Q: The target is spore-associated protein A from an unclassified Streptomyces.

Target sequence: MLAAGATIGLPGTAQAASAYNGACGSGYTVIDQQRLESGATVFLTYSSGGYNCVVTVREYTGVVESMNAWIMRSGDESSSDEDPGDFTSYAGPVYTYAKGSCVDWGGSYMYGSTTQRGTHCG

Starting minibinder sequence: DEEEEFLYLIEKAKEMSEEEFNEFMKKLRQENPELFIMVLQYYRQNPEILKEKYGEDFRFSFI

Folding the sequences together gives this model.
């Protein structure tokens, strides 16, 4: 039985992006996100201890596909962390301490990717 | 010192089952984020260690 117009994908729904899956752990709050046209979302999170964490989360779990999540303090390659691999659901979590710094971050899933540089300075 | 504690944790981890190891990592993440990140990066930079121990399809369980 159809509910009255309750089909997924109705105009005005915001479900083009994945939901954050919690992989960064307790105490991390999403502060930014970038949706990939390939069907995943890259989430940037922050903890009050000064750590940032990134995950790339697919909208739908499926067969293994190439994915990545990465982060670093802007201009400091020694602070980089990344999780490139073949995953079914998400890449990451990856972490860096970035209190007092801007962060570069991003991720990929199949043909989609994002690179954010010099963000969230603080 | 932090390096000594890191080496101790790596040595301790050698005897853990996969379930124990995942629980150890989640607990470490909560209790000492700096050491957790060091240990996580160590295993990511040396992926053969856990794959040889737990299988080629091993993946951390953080959710």
């Amino acid at each position: 039985m159809l509910a009255a117009g309750a089909t997924i994908g109705l105009p005005g729904t915001a479900q083009a992006a994945s939901a954050y899956n919690g992989a960064c752990g307790s105490g991390y709050t999403v502060i930014d996100q970038q949706r990939l046209e390939s069907g995943a979302t890259v989430f940037l999170t922050y903890s009050s201890g000064g750590y940032n964490c990134v995950v790339t989360v697919r909208e739908y779990t499926g067969v293994v596909e190439s994915m990545n999540a990465w982060i670093m303090r802007s201009g400091d390659e020694s602070s980089s962390d990344e999780d490139p691999g073949d995953f079914t659901s998400y890449a990451g979590p990856v972490y860096t301490y970035a209190k007092g710094s801007c962060v570069d971050w991003g991720g990929s899933y199949m043909y989609g990717s994002t690179t954010q540089r010099g963000t969230h300075c603080g | 010192d932090e390096e000594e504690e890191f080496l101790y944790l790596i040595e301790k981890a050698k005897e853990m089952s996969e379930e124990e190891f995942n629980e150890f990592m989640k607990k470490l993440r909560q209790e000492n984020p700096e050491l957790f990140i060091m240990v996580l990066q160590y295993y990511r930079q040396n992926p053969e260690i856990l794959k040889e121990k737990y299988g080629e399809d091993f993946r951390f369980s953080f959710i």

A: All structures and binding effects here are computed, and none has been tested experimentally.

Q: What is the verdict on I37W?

A: Strongly detrimental, by prediction. The binder's Ile37, in helix 3, rests against the target's strand residues Tyr51 and Tyr95. With tryptophan, no reliable bound arrangement emerges, perhaps because the indole is too bulky for that spot.

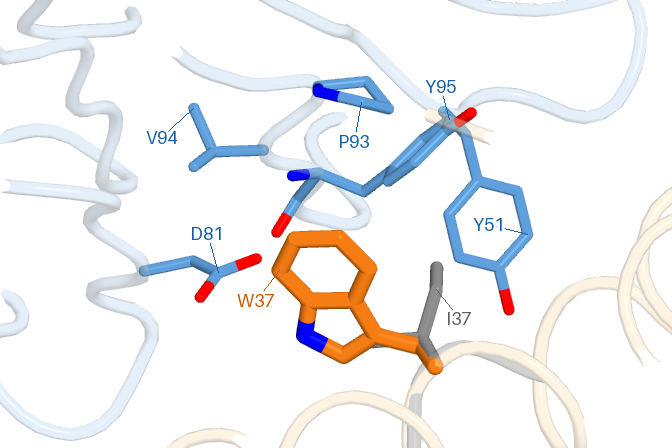
I37W overlaid on the parent pose, with the old side chain gray, the new one orange and target residues, including Tyr51 and Tyr95, blue. Dashes in these pictures mark polar contacts in a single prediction; a bond that most other predictions lack is treated as absent in the text.

Q: Does F36R make this binder stickier to the target?

A: No, it is predicted to be far less sticky. The binder's Phe36, also in helix 3, lies against target Tyr95, whereas the arginine variant cannot be placed with confidence. Trading an aromatic ring for a flexible, charged chain probably spoils that packing.

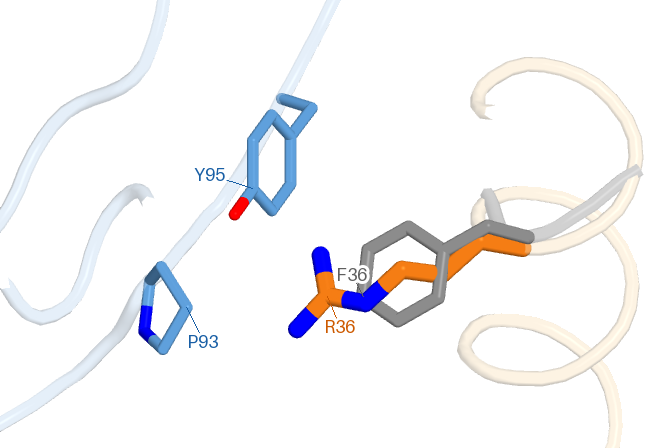
F36R overlaid on the parent pose, near target Pro93 and Tyr95.

Q: Should I prioritize I37R when choosing which binders to make?

A: No, predicted binding falls sharply. Isoleucine's contacts with target Tyr51 and Tyr95 give way to an uncertain complex, which suggests that this aromatic patch accommodates a long, charged side chain poorly.

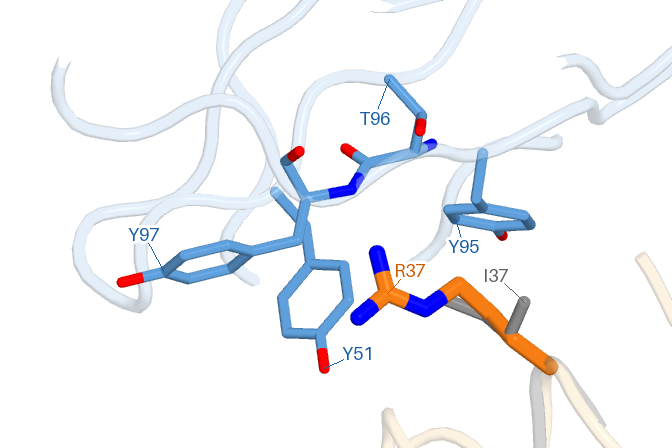
I37R overlaid on the parent pose, near target Tyr51, Tyr95 and Tyr97.

Q: Tell me whether R44Y is predicted to bind better or worse than the parent sequence.

A: Much worse, in the prediction. From helix 3, the binder's Arg44 contacts target Asp83, forms a salt bridge with it and hydrogen-bonds to the backbone of target Pro93. Tyrosine yields no convincing complex, plausibly because a neutral ring cannot replace the charge pairing.

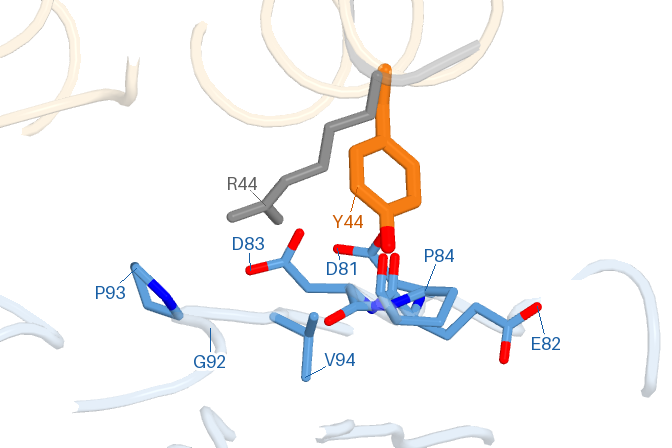
R44Y overlaid on the parent pose, near target Asp83 and Pro93.

Q: Should R44E be considered a downgrade from the parent sequence?

A: Yes, a large predicted downgrade. The binder no longer has a well-defined position on the target. Where arginine pairs with target Asp83, glutamate would bring like charges together, with target Asp81 and Glu82 also nearby.

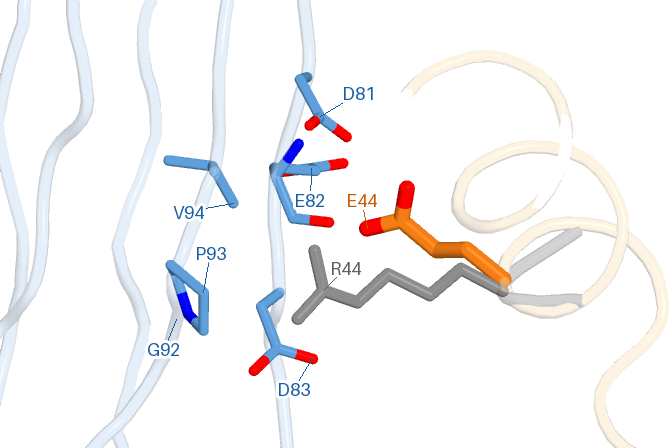
R44E overlaid on the parent pose, near target Asp81, Glu82 and Asp83.

Q: Would R44V be expected to bind less well than the parent sequence?

A: Yes, much weaker binding is expected. No dependable placement appears. Valine is short and nonpolar, so it presumably supplies neither arginine's salt bridge to target Asp83 nor its hydrogen bond to target Pro93.

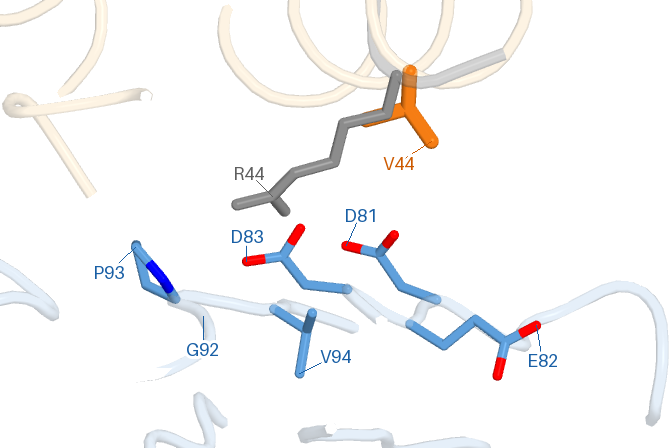
R44V overlaid on the parent pose, near target Asp83 and Pro93.

Q: What is the verdict on I37A?

A: Highly detrimental to predicted binding. The docking becomes uncertain, and alanine's methyl group is probably too small to cover target Tyr51 and Tyr95 as isoleucine does. Taken with tryptophan and arginine, this points to a need for both moderate size and nonpolar character.

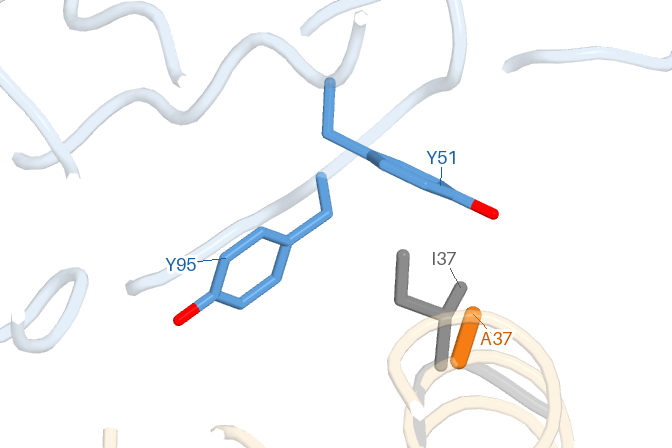
I37A overlaid on the parent pose, near target Tyr51 and Tyr95.

Q: Does L40A make the binder stickier?

A: No, less sticky, as modeled. The binder's Leu40 sits one helical turn beyond Phe36 and also leans on target Tyr95. Alanine leaves the complex poorly defined, likely by removing part of the nonpolar cover around that ring.

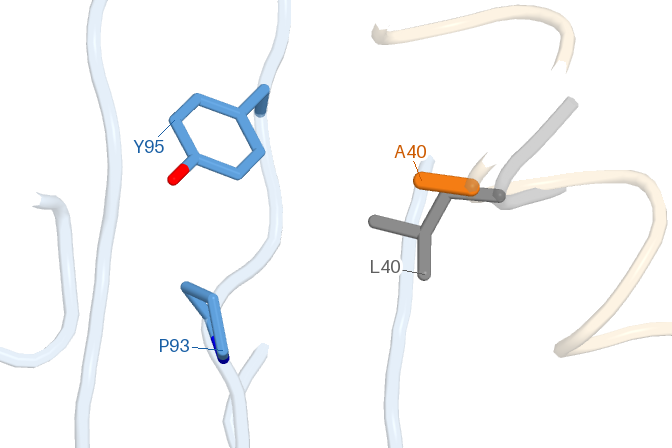
L40A beside target Pro93 and Tyr95.

Q: Should I prioritize Q30E?

A: Yes, predicted binding rises. The binder's Gln30, in helix 2, has no consistent target contact, while glutamate hydrogen-bonds to both the backbone and the side chain of Ser26 in a target loop. A carboxylate is a good acceptor for such donors, which may explain the gain. The binder's Arg44 also adds a hydrogen bond to the backbone of target Gly92. This variant becomes the parent sequence.

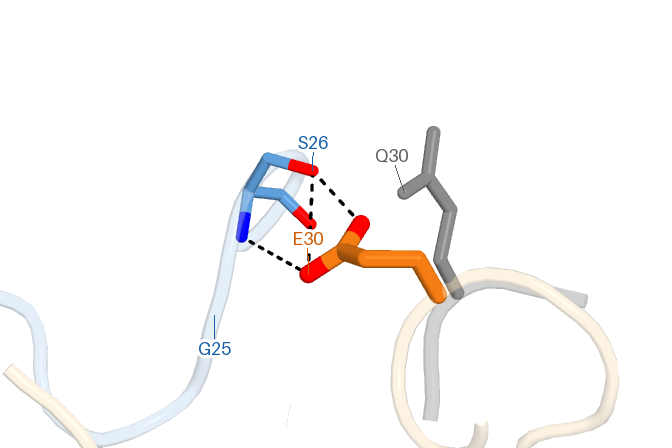
Q30E beside target Gly25 and Ser26.

Q: Tell me whether R44A is expected to bind better or worse than this parent sequence.

A: Far worse, according to the prediction. Alanine has no group to replace arginine's salt bridge with target Asp83 or its hydrogen bonds to the Gly92 and Pro93 backbone, and no trustworthy complex results. The binder's new Glu30 apparently cannot compensate.

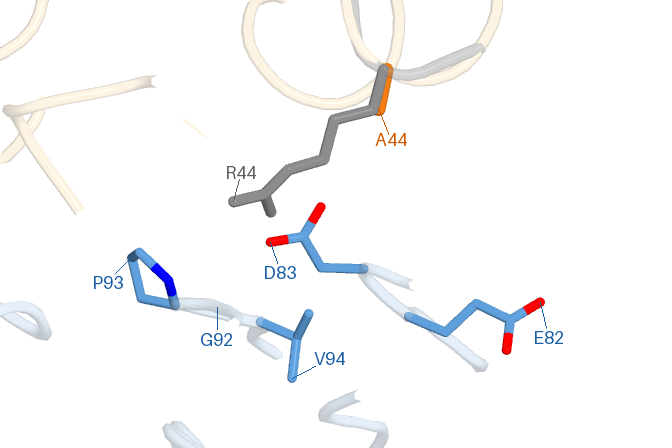
R44A overlaid on the parent pose, near target Asp83, Gly92 and Pro93.

Q: Should I63L be considered a downgrade?

A: Yes, it is a predicted downgrade. Ile63, at the end of the binder's terminal loop, touches target Asn21, Ala23 and Tyr90. Leucine instead meets target Pro93 and makes a backbone hydrogen bond to Tyr90. Its different branching may draw the tail away from the target's Asn21 loop.

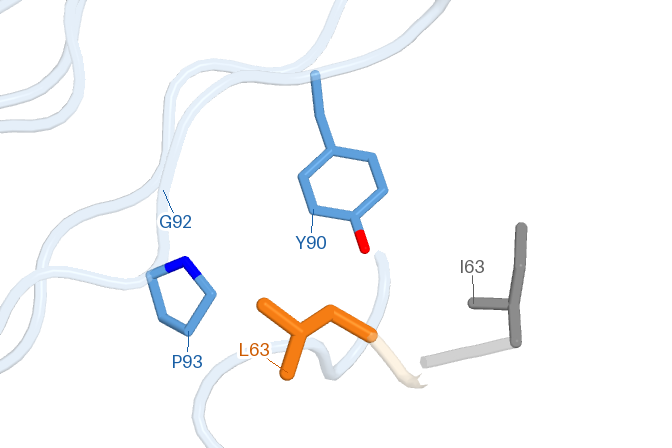
I63L near target Tyr90, Gly92 and Pro93, with the parent overlaid on the new pose.

Q: Would F62D be expected to bind less well?

A: Yes, weaker binding is predicted. The binder's loop residue Phe62 nestles against target Ala23 and Pro93, whereas aspartate only grazes target Thr88. Binder Ser61 picks up contacts with target Phe87 and Tyr90, but Ile63 lets go of target Asn21 and Ala23. The rearranged tail seems unable to make up for the lost nonpolar packing.

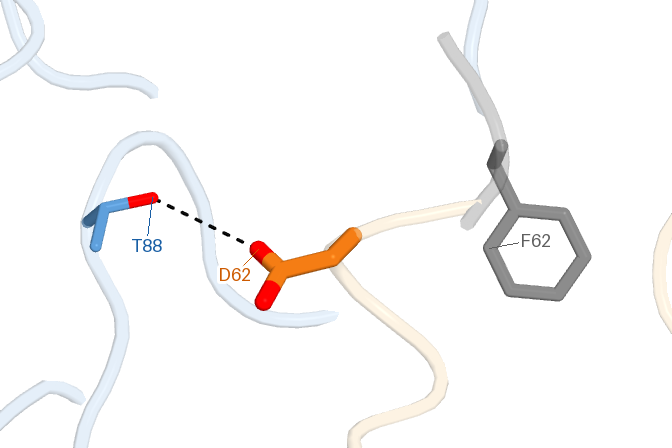
F62D near target Thr88, with the parent overlaid on the new pose.

Q: What is the verdict on I37K?

A: Severely detrimental, as computed. Isoleucine's fit against target Tyr51 and Tyr95 is replaced by no clear binding mode. Like arginine, lysine probably brings a charge to a place better served by compact hydrocarbon.

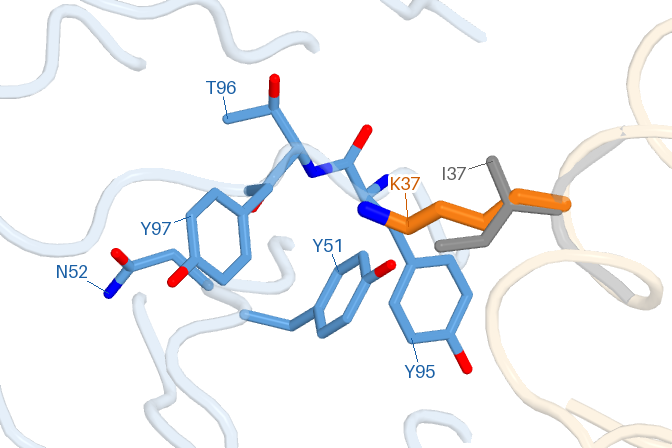
I37K overlaid on the parent pose, near target Tyr51, Tyr95 and Tyr97.

Q: Does I63T make the binder stickier?

A: Yes, it is predicted to be stickier. Threonine contacts target Gly22 in place of isoleucine's Asn21, Ala23 and Tyr90. Meanwhile the binder's Arg29 trades its hydrogen bond to the target's Ala23 backbone for bonds to Ser26 and packing against Tyr95. Unlike leucine, threonine keeps isoleucine's branching next to the backbone, which might suit the tail, but the contacts do not clearly explain the gain. I63T joins Q30E in the parent sequence.

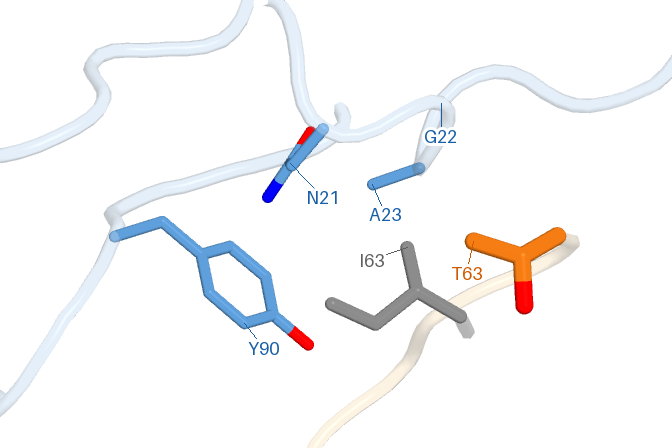
I63T beside target Asn21, Gly22, Ala23 and Tyr90.

Q: Should I prioritize P33V?

A: Yes, modeled binding improves. The binder's Pro33, in helix 3, touches only target Tyr51, while valine reaches Tyr95 too, plausibly extending the nonpolar face. Binder Arg29 leaves target Ser26 and Tyr95 and returns to the Ala23 backbone, and binder Glu30 gains packing against Ser26 and a hydrogen bond to its backbone. This mutation is carried into the parent sequence.

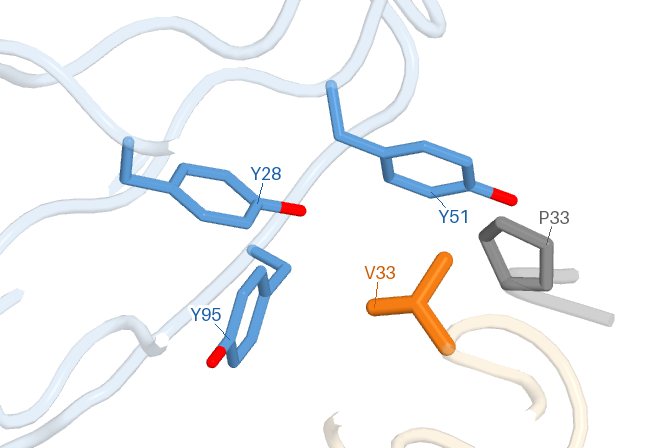
P33V beside target Tyr28, Tyr51 and Tyr95.

Q: Tell me whether R29Q is expected to bind better or worse than the parent sequence.

A: Neither; predicted binding is about equal. The binder's Arg29, in helix 2, hydrogen-bonds to the target's Ala23 backbone and lies against Gly25. Glutamine bonds to the target's Ala23 and Cys24 backbone and to Tyr95, but binder Glu30 loses its packing and backbone bond with target Ser26. The changes may cancel out, and the parent sequence keeps arginine.

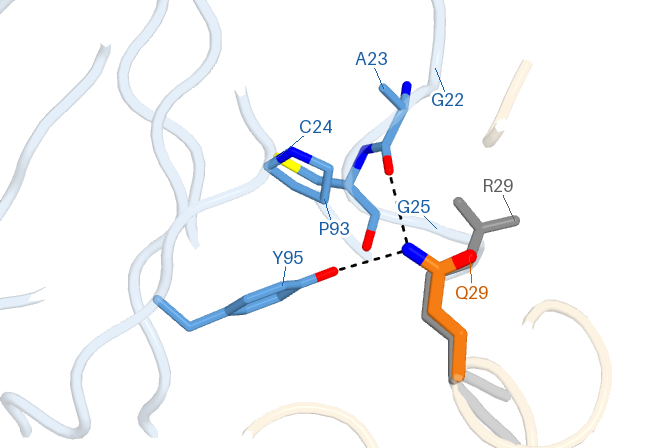
R29Q beside target Ala23, Cys24, Gly25 and Tyr95.

Q: Which design ranks best overall?

A: Q30E+P33V+I63T, which has a confidently modeled interface and is predicted to bind far better than the start.

Its sequence: DEEEEFLYLIEKAKEMSEEEFNEFMKKLREENVELFIMVLQYYRQNPEILKEKYGEDFRFSFT

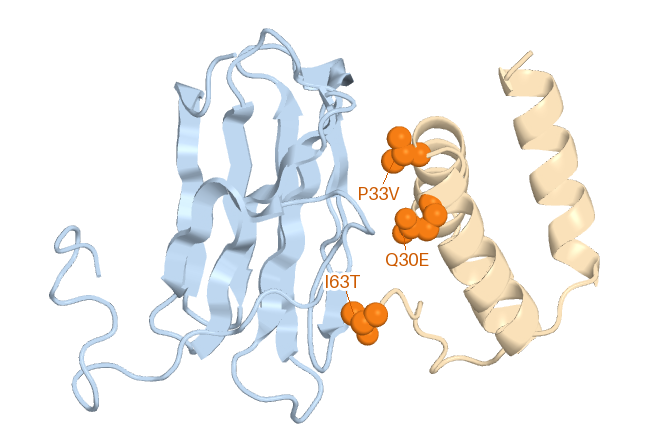
The whole complex, with the target pale blue, the binder pale orange and the Q30E+P33V+I63T side chains as orange spheres.

Q: What does this target want from a binder?

A: The predictions favor a nonpolar helix face over target Tyr51 and Tyr95, with valine at binder position 33, phenylalanine at 36, isoleucine at 37 and leucine at 40, although Leu40 is not a steady contact in the best design. They strongly favor arginine at 44, pairing with target Asp83 and bonding to the Gly92 and Pro93 backbone.

Around that core, they favor glutamate at binder position 30 for target Ser26, and accept either arginine or glutamine at 29. In the binder's tail they prefer Phe62, against target Ala23 and Pro93, and Thr63, which in the best design touches target Asn21, Ala23 and Tyr90.

They argue against positive charge at binder positions 36 and 37, a much larger or smaller residue at 37, alanine at 40, aspartate at 62, leucine at 63, and giving up Arg44.